Substitutions in a nanobody against a DUF1488 protein

The target is a DUF1488 domain-containing protein from the Rhizobium/Agrobacterium group.

Target sequence: MALSFPNSSRSYDETHSRIRFLGYDGMFEVRFYVPAEVLTAGLSHWTASESDYLASFDALRSKILDAAKSAYKSRPNRSITLALEHFK

Starting nanobody, numbered sequentially along the chain: QVQLVESGGGLVQAGASLRLSCAASGSIDTGLLYAMGWYRQAPGKQRELVAAISSGSGSTNYADSVKGRFTISRDRAKNMVYLQMNSLKPEDTAVYYCNFRQFILDRSTQSWGQGTQVTVSS

Co-folded model of the target and the binder:
Amino acid sequence: MALSFPNSSRSYDETHSRIRFLGYDGMFEVRFYVPAEVLTAGLSHWTASESDYLASFDALRSKILDAAKSAYKSRPNRSITLALEHFK
Amino acid sequence: QVQLVESGGGLVQAGASLRLSCAASGSIDTGLLYAMGWYRQAPGKQRELVAAISSGSGSTNYADSVKGRFTISRDRAKNMVYLQMNSLKPEDTAVYYCNFRQFILDRSTQSWGQGTQVTVSS
């Protein structure tokens, strides 16, 4: 069963310091999050702006979507937060 | 590969100011998040972050021990990063290294300058 990402939109959640994007398993919507810390290699003392995080996401989109597919295949859920281990 | 060249170190009295400069050259992937900045290492101590400025918006990060005294800035057109060090103290004595760090999800890569000595005498 394969996720699809028919929409390339994403948004930044400043309150939780993470990027949100959506995937679809058929008609089922799956919410994905990438914590800002993941975009800085787990180095939490490194911070950047929302626009920097979104640009980084866009530049790394294919790797992020591959990790999202793998995470969903391993443990299906309607809401998945990607962590460093998903990018090994 | 990014090459970094520092300048501006020296010997000064406590309370004085110095300005460090770092010129970056080489291939930078501007689509990826990166930061430039300064680390320092005193004899017998581990290298520590002093200040960094991120790509794009220029968000800054400072070590607590230098906040209010040191200011990092950049000139994007010249690929230069500067560290203005005011109110220097003897404990600021260290070799200061320019650093370029690029973030690739779960990992990062770094490039370092040769280092410039800053010595603050009492």
């Amino acid at each position: 069963m394969a996720l699809s990402f028919p929409n390339s939109s994403r948004s930044y959640d400043e309150t939780h310091s993470r990027i949100r994007f959506l995937g679809y398993d058929g008609m089922f919507e799956v919410r994905f999050y990438v914590p800002a810390e993941v975009l800085t290699a787990g180095l939490s003392h490194w911070t950047a702006s929302e626009s920097d995080y979104l640009a980084s996401f866009d530049a790394l989109r294919s790797k992020i979507l591959d990790a999202a597919k793998s995470a969903y295949k391993s443990r299906p859920n309607r809401s998945i937060t990607l962590a460093l281990e998903h990018f090994k | 590969q990014v090459q970094l060249v520092e300048s501006g170190g020296g010997l000064v009295q406590a309370g004085a100011s110095l300005r460090l400069s770092c010129a970056a050259s080489g291939s930078i992937d501007t689509g990826l998040l990166y930061a430039m900045g300064w680390y320092r290492q005193a004899p017998g101590k581990q290298r520590e972050l002093v200040a960094a400025i991120s790509s794009g918006s220029g968000s800054t990060n400072y070590a607590d021990s230098v906040k209010g005294r040191f200011t990092i800035s950049r000139d994007r057109a010249k690929n230069m990063v500067y560290l203005q060090m005011n109110s220097l103290k003897p404990e600021d004595t260290a070799v200061y290294y320019c650093n370029f760090r690029q973030f690739i999800l779960d990992r990062s890569t770094q490039s370092w300058g040769q280092g410039t000595q800053v010595t603050v005498s009492s």

All structures and binding outcomes here come from computation, and none has been measured.

The predicted grip of the p.Phe103Trp mutant on the target loosens. Phe103, in the binder's CDR3 loop, lies against target Thr40 and Trp46, whereas the mutant cannot be placed reliably on the target. The larger indole may not fit a space that accommodates a phenyl ring. The starting nanobody remains the parent sequence.

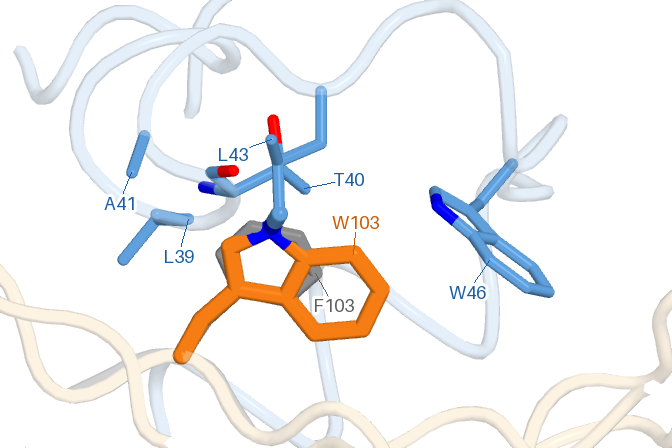
The site of p.Phe103Trp, with the old side chain in gray, the new one in orange, and target residues including Thr40 and Trp46 in blue. Each close-up shows one of several predicted models, with close polar atoms joined by dashes; the text counts only contacts that most of the models share.

Mutant p.Leu33Ile/p.Gly56Met/p.Arg101Met shows diminished predicted binding. In the parent sequence, Leu33 of CDR1 meets target Ala48, Gly56 of CDR2 grazes target Asp52, and Arg101 of CDR3 rests on target Leu43 and Trp46. The substitutions move a branch point, add bulk and remove a charge, respectively. With no dependable model of the complex, their effects cannot be separated.

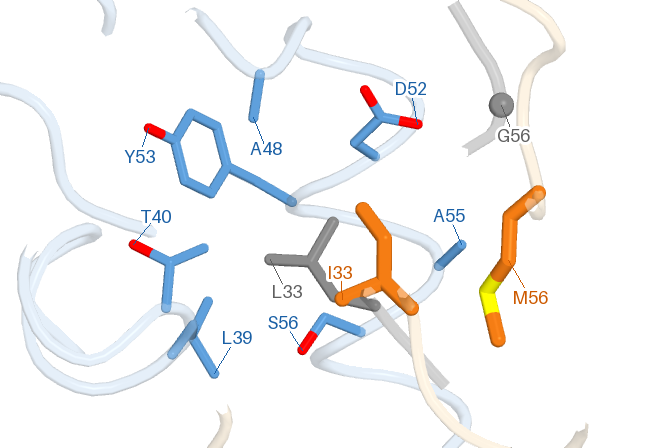
Substitutions p.Leu33Ile and p.Gly56Met, with target Ala48, Asp52 and Ser56.

When it comes to p.Leu32Asp, predicted binding gets much worse. Leu32 in CDR1 makes a hydrophobic contact with target Leu60. The mutant's placement is uncertain, but a likely cause is the cost of stripping water from a carboxylate to set it against a nonpolar side chain.

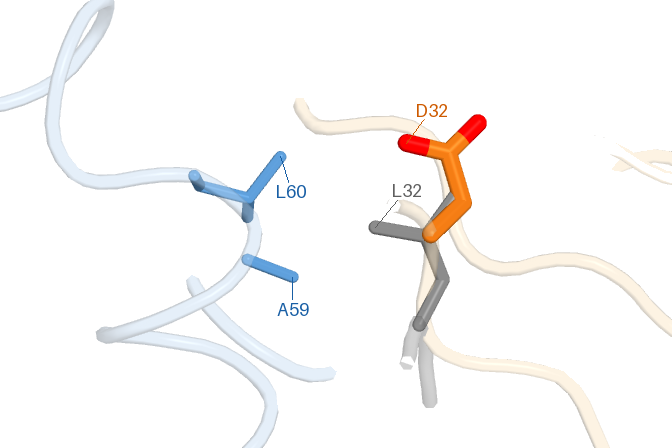
Substitution p.Leu32Asp beside target Ala59 and Leu60.

In our computational screen, p.Phe103Ile is predicted to weaken binding. No clear arrangement emerges to replace the packing of the binder's ring on target Thr40 and Trp46. Isoleucine is also hydrophobic, but it is shorter and branched, which suggests that shape matters at this position.

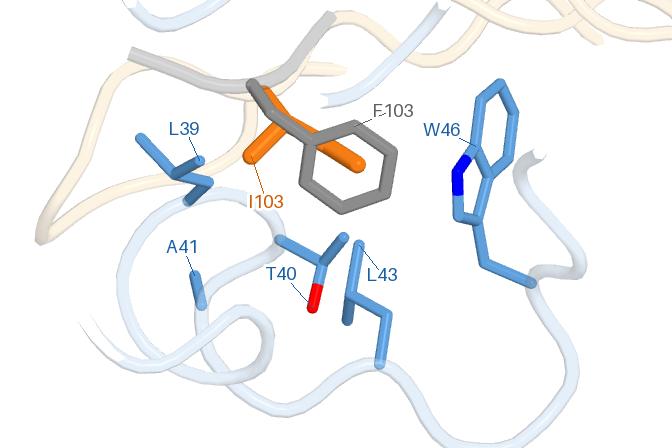
Substitution p.Phe103Ile among target Thr40, Leu43 and Trp46.

Introduced into this binder, p.Ser59Leu/p.Phe103Leu/p.Asp106Ala is a setback for predicted binding. In the parent sequence, Ser59 of CDR2 only skirts target Thr47, Ala48 and Ser49, while Asp106 of CDR3 leans on target Phe87. The mutant has no settled position on the target. Losing the Phe103 ring may again contribute, although the other substitutions could share the blame.

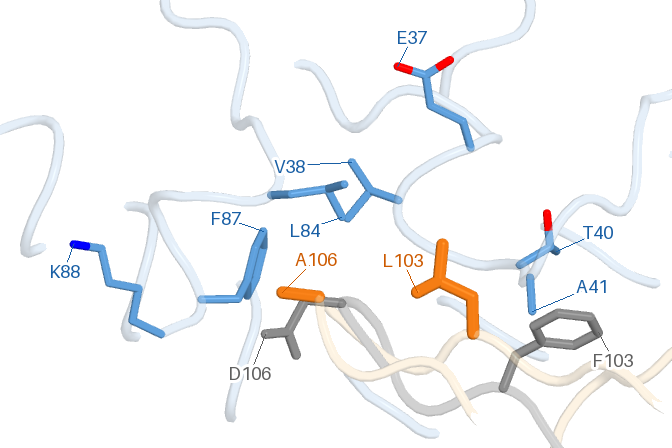
Substitutions p.Phe103Leu and p.Asp106Ala, with target Thr40, Ala41 and Phe87.

The modelled grip of p.Gly56Asn/p.Gly58His loosens sharply. Neither CDR2 glycine offers much contact: Gly56 brushes target Asp52, and Gly58 has no lasting partner. The contacts therefore do not explain the loss, and the mutant complex is unresolved. One possibility is that the loop needs the backbone freedom of glycine at position 58.

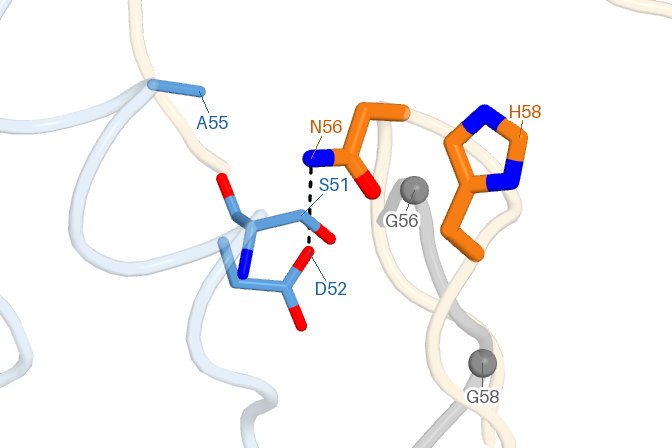
Substitutions p.Gly56Asn and p.Gly58His, with target Ser51, Asp52 and Ala55.

Mutant p.Leu33Ile/p.Ser57Thr/p.Phe103Ile has diminished binding in the prediction. Binder Ser57, in CDR2, hydrogen-bonds to target Ser49 and Asp52, and its backbone also bonds to that aspartate. Threonine keeps the hydroxyl but adds a methyl group, and no trustworthy structure shows whether the bonds survive. Since p.Phe103Ile is unfavorable alone, the result says little about its companions.

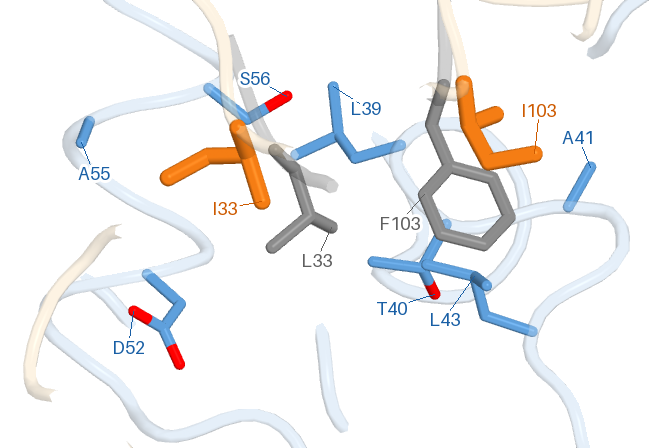
Substitutions p.Phe103Ile and p.Leu33Ile, with target Thr40, Leu43, Asp52 and Ser56.

With p.Ser55Lys/p.Ser57His/p.Phe103Leu, computed binding gets worse. Binder Ser55 sits at the fringe of target Asp52, where a lysine might offer a favorable charge. However, the mutant also gives up the hydrogen-bonding hydroxyl of Ser57 and the ring of Phe103. Either loss could outweigh any attraction, and the modelled complex is too uncertain to decide.

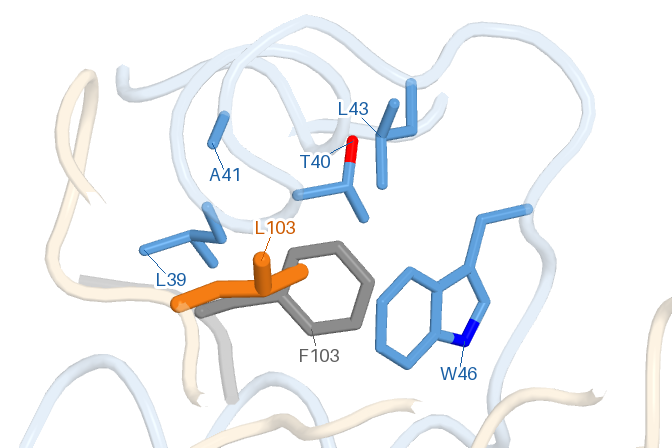
Substitution p.Phe103Leu among target Thr40, Leu43 and Trp46.

In the screen, p.Ala52Trp is predicted to strengthen binding greatly. Binder Ala52, in CDR2, offers only a methyl group to target Trp46. Tryptophan keeps that partner and extends to target Thr47, although binder Leu33 loses its contact with target Ala48. The broad indole probably fills space that alanine leaves empty and buries more of the target's aromatic surface. This mutant becomes the parent sequence.

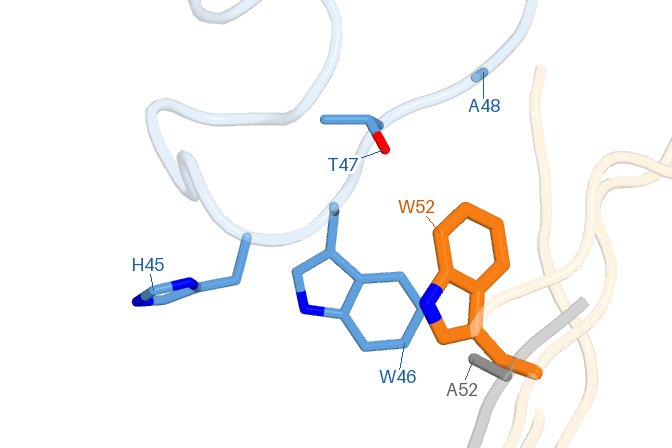
Substitution p.Ala52Trp beside target His45, Trp46, Thr47 and Ala48.

Introduced into the new parent sequence, p.Gly56Pro/p.Leu105Ile is a predicted setback for binding. Proline, like glycine, hardly reaches target Asp52. In CDR3, isoleucine retains the leucine's packing against target Leu60, Lys63, Ile64 and Phe87, along with its backbone-to-backbone hydrogen bond to target Ala41. The binder even gains contacts: Ser54 meets target Ala48, Asn61 hydrogen-bonds to target Thr47, and Asp106 forms a salt bridge with target Lys63. The contacts thus fail to explain the decline, which might reflect strain from more conformationally restricted residues.

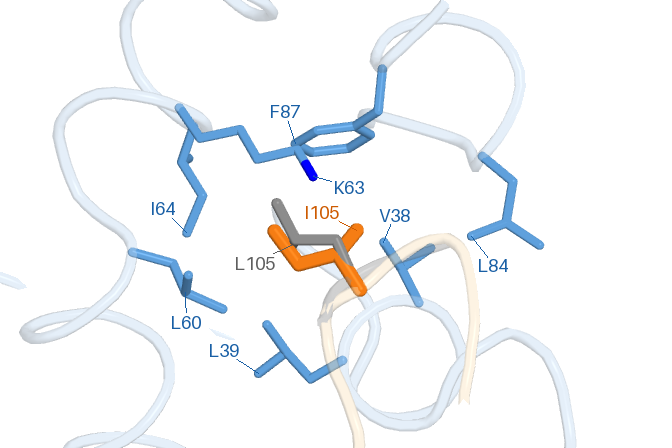
Substitution p.Leu105Ile among target Leu60, Lys63, Ile64 and Phe87.

The grip of the p.Phe103Tyr mutant is predicted to loosen markedly. Tyrosine adds just a hydroxyl to the ring that lies on target Thr40 and Trp46, yet no convincing complex results. Together with the tryptophan and isoleucine mutants, this suggests a closely fitted site with little tolerance for altered shape or added polarity.

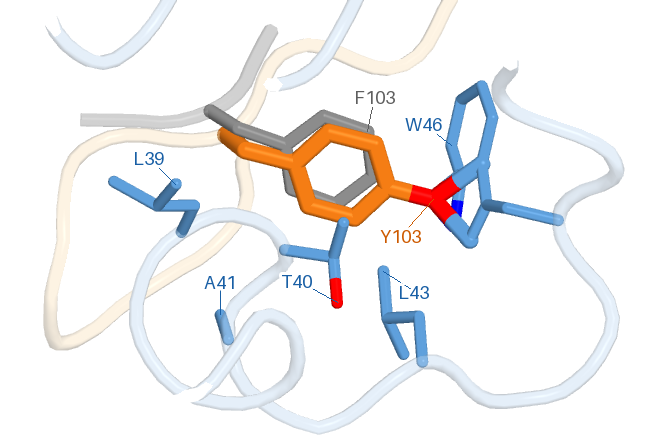
Substitution p.Phe103Tyr among target Thr40, Ala41 and Trp46.

Mutant p.Gly56Asn/p.Phe103Asn/p.Leu105Trp shows greatly diminished computed binding. It adds a side chain near target Asp52, replaces the ring on target Trp46 with a small amide, and puts a bulky indole where leucine fits against target Leu60 and Phe87. Its binding geometry is undetermined, but disturbing both hydrophobic CDR3 residues at once is a plausible cause.

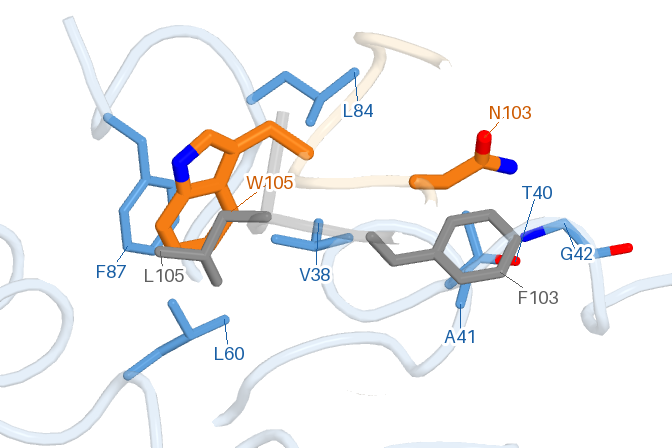
Substitutions p.Leu105Trp and p.Phe103Asn, with target Thr40, Leu60 and Phe87.

When it comes to p.Trp52Phe/p.Ile104Thr/p.Leu105Ile, predicted binding gets far worse. Binder Phe52 meets target Leu43 instead of Trp46 and Thr47. Binder Thr104 remains peripheral, like the isoleucine it replaces, while Ile105 picks up target Val38 but loses target Lys63 and the backbone bond to Ala41. Elsewhere in the binder, Ser54 and Asn61 gain contact with target Trp46 as Arg101 leaves it, and Asp106 parts from target Phe87. The smaller ring at position 52 may let the interface slip, although no substitution is isolated here.

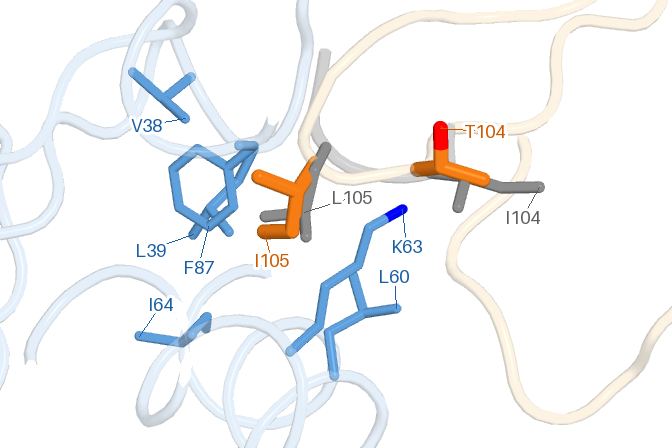
Substitutions p.Leu105Ile and p.Ile104Thr, with target Val38, Leu60, Lys63 and Phe87.

Our screen predicts that p.Gly31Val/p.Ile104Glu strengthens binding. In CDR1, Gly31 scarcely reaches target Ala55 and Ala59, whereas valine settles against Ala59. In CDR3, Glu104 stays at the edge of target Leu60 and Lys63, as isoleucine does. Binder Leu33, Ser54 and Phe103 gain contacts with target Ser56, Trp46 and Ala41, respectively. In exchange, binder Arg101 leaves target Trp46, and Leu105 loses target Ile64 and the backbone bond to Ala41. The benefit could come from the valine's nonpolar packing, the glutamate's attraction to the lysine, or both. Both substitutions enter the parent sequence.

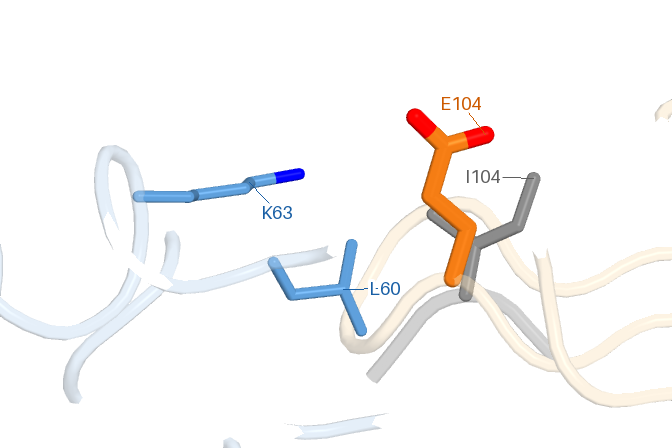
Substitution p.Ile104Glu near target Leu60 and Lys63.

Introduced into this binder, p.Ser54Asn is a setback for modelled binding. Ser54 in CDR2 rests on target Trp46 and hydrogen-bonds to target Asp52. Asparagine instead bonds to target Trp46 and the Thr47 backbone, and lies against Ala48. Binder Arg101 and Leu105 recover the contacts just lost, but Leu33 leaves target Ser56, and Phe103 leaves target Ala41 and Leu43. The new interactions apparently do not repay those surrendered, and the parent sequence is unchanged.

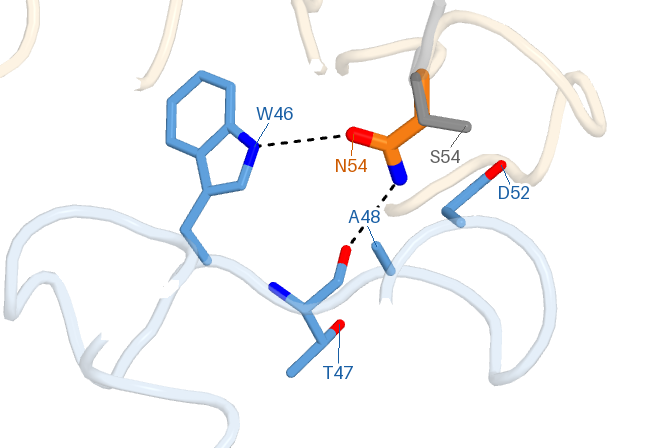
Substitution p.Ser54Asn among target Trp46, Thr47, Ala48 and Asp52.

The predicted grip of p.Ser54Asn/p.Gly56Phe/p.Arg101Lys tightens. Binder Asn54 makes the same exchange of partners as before. Phe56, replacing a glycine that only skims target Asp52, lies against target Asp52 and Ala55 and bonds to the aspartate through its backbone. Lys101 keeps the arginine's charge and its contact with target Leu43, and also reaches Trp46. Binder framework residue Leu49 joins the packing on target Trp46, while binder Trp52 and Ser59 gain hydrogen bonds to the target's Thr47 backbone and Asp52, respectively. Binder Phe103 loses target Leu43. Because p.Ser54Asn alone is unfavorable, the gain presumably depends on one or both of its companions. All three pass into the parent sequence.

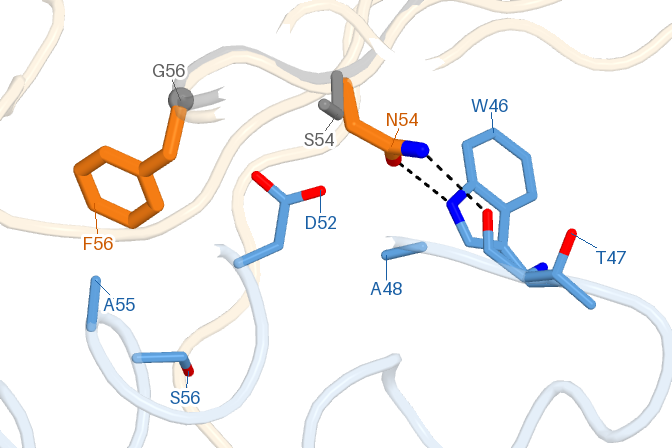
Substitutions p.Ser54Asn and p.Gly56Phe, with target Trp46, Thr47, Asp52 and Ala55.

With p.Ser59Arg/p.Phe103Val/p.Leu105Glu, binding is expected to get much worse. In the parent sequence, Ser59 bonds to target Asp52, Phe103 covers target Thr40, Ala41 and Trp46, and Leu105 sits against target Leu60, Lys63 and Phe87. The mutant cannot be positioned with confidence. Although its new charges complement nearby target residues, shrinking the ring and putting a carboxylate on a largely nonpolar patch probably cost more.

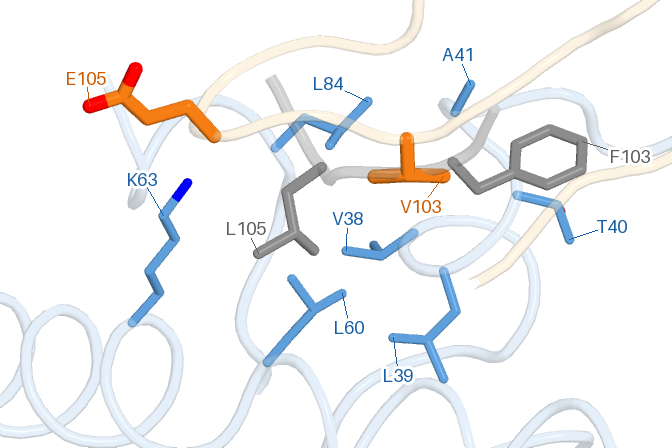
Substitutions p.Phe103Val and p.Leu105Glu, laid onto the pose of the parent sequence, with target Thr40, Ala41, Leu60 and Lys63.

The best design overall is p.Gly31Val/p.Ala52Trp/p.Ser54Asn/p.Gly56Phe/p.Arg101Lys/p.Ile104Glu. It is predicted to bind far better than the starting nanobody, and its interface is modelled with confidence.

Final sequence: QVQLVESGGGLVQAGASLRLSCAASGSIDTVLLYAMGWYRQAPGKQRELVAWINSFSGSTNYADSVKGRFTISRDRAKNMVYLQMNSLKPEDTAVYYCNFKQFELDRSTQSWGQGTQVTVSS

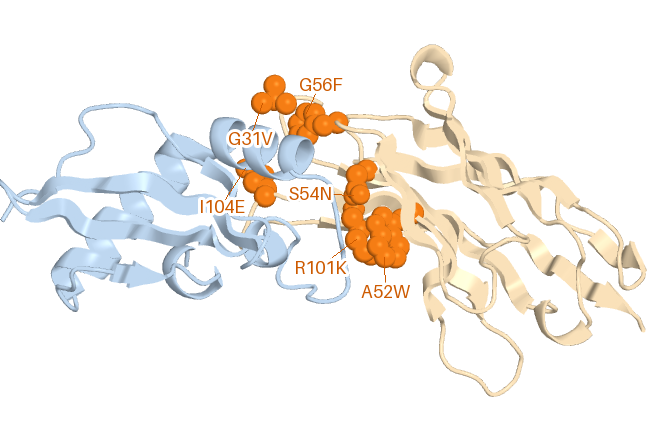
The whole final complex, with the target in pale blue, the binder in pale orange, and side chains that differ from the start as orange spheres.

The predictions favor a binder that surrounds target Trp46, here with Ala35, Leu49, Trp52, Lys101 and Phe103. Single substitutions give the clearest support to a large aromatic tryptophan at binder position 52 and to phenylalanine at 103. On the target's helices, the models favor aliphatic side chains: binder Leu32 against target Leu60, Leu105 against target Leu60, Lys63 and Phe87, and Val31 against target Ala59.

Polar contacts complete the favored interface. Binder Ser57 and Ser59 offer small hydroxyl groups to target Asp52, with the Phe56 ring alongside. Binder Asn54 and Asn61 hydrogen-bond to target Thr47, and in the final model Glu104 forms a salt bridge with target Lys63. Binder Val31, Asn54, Phe56, Lys101 and Glu104 are supported only in combinations.

The predictions disfavor aspartate at binder position 32, asparagine at 54 on its own, and every tested replacement of Phe103. Mutants that alter binder Ser57, Gly58 or Leu105 also fare worse, although always alongside other substitutions, so the case for preserving those residues is less direct.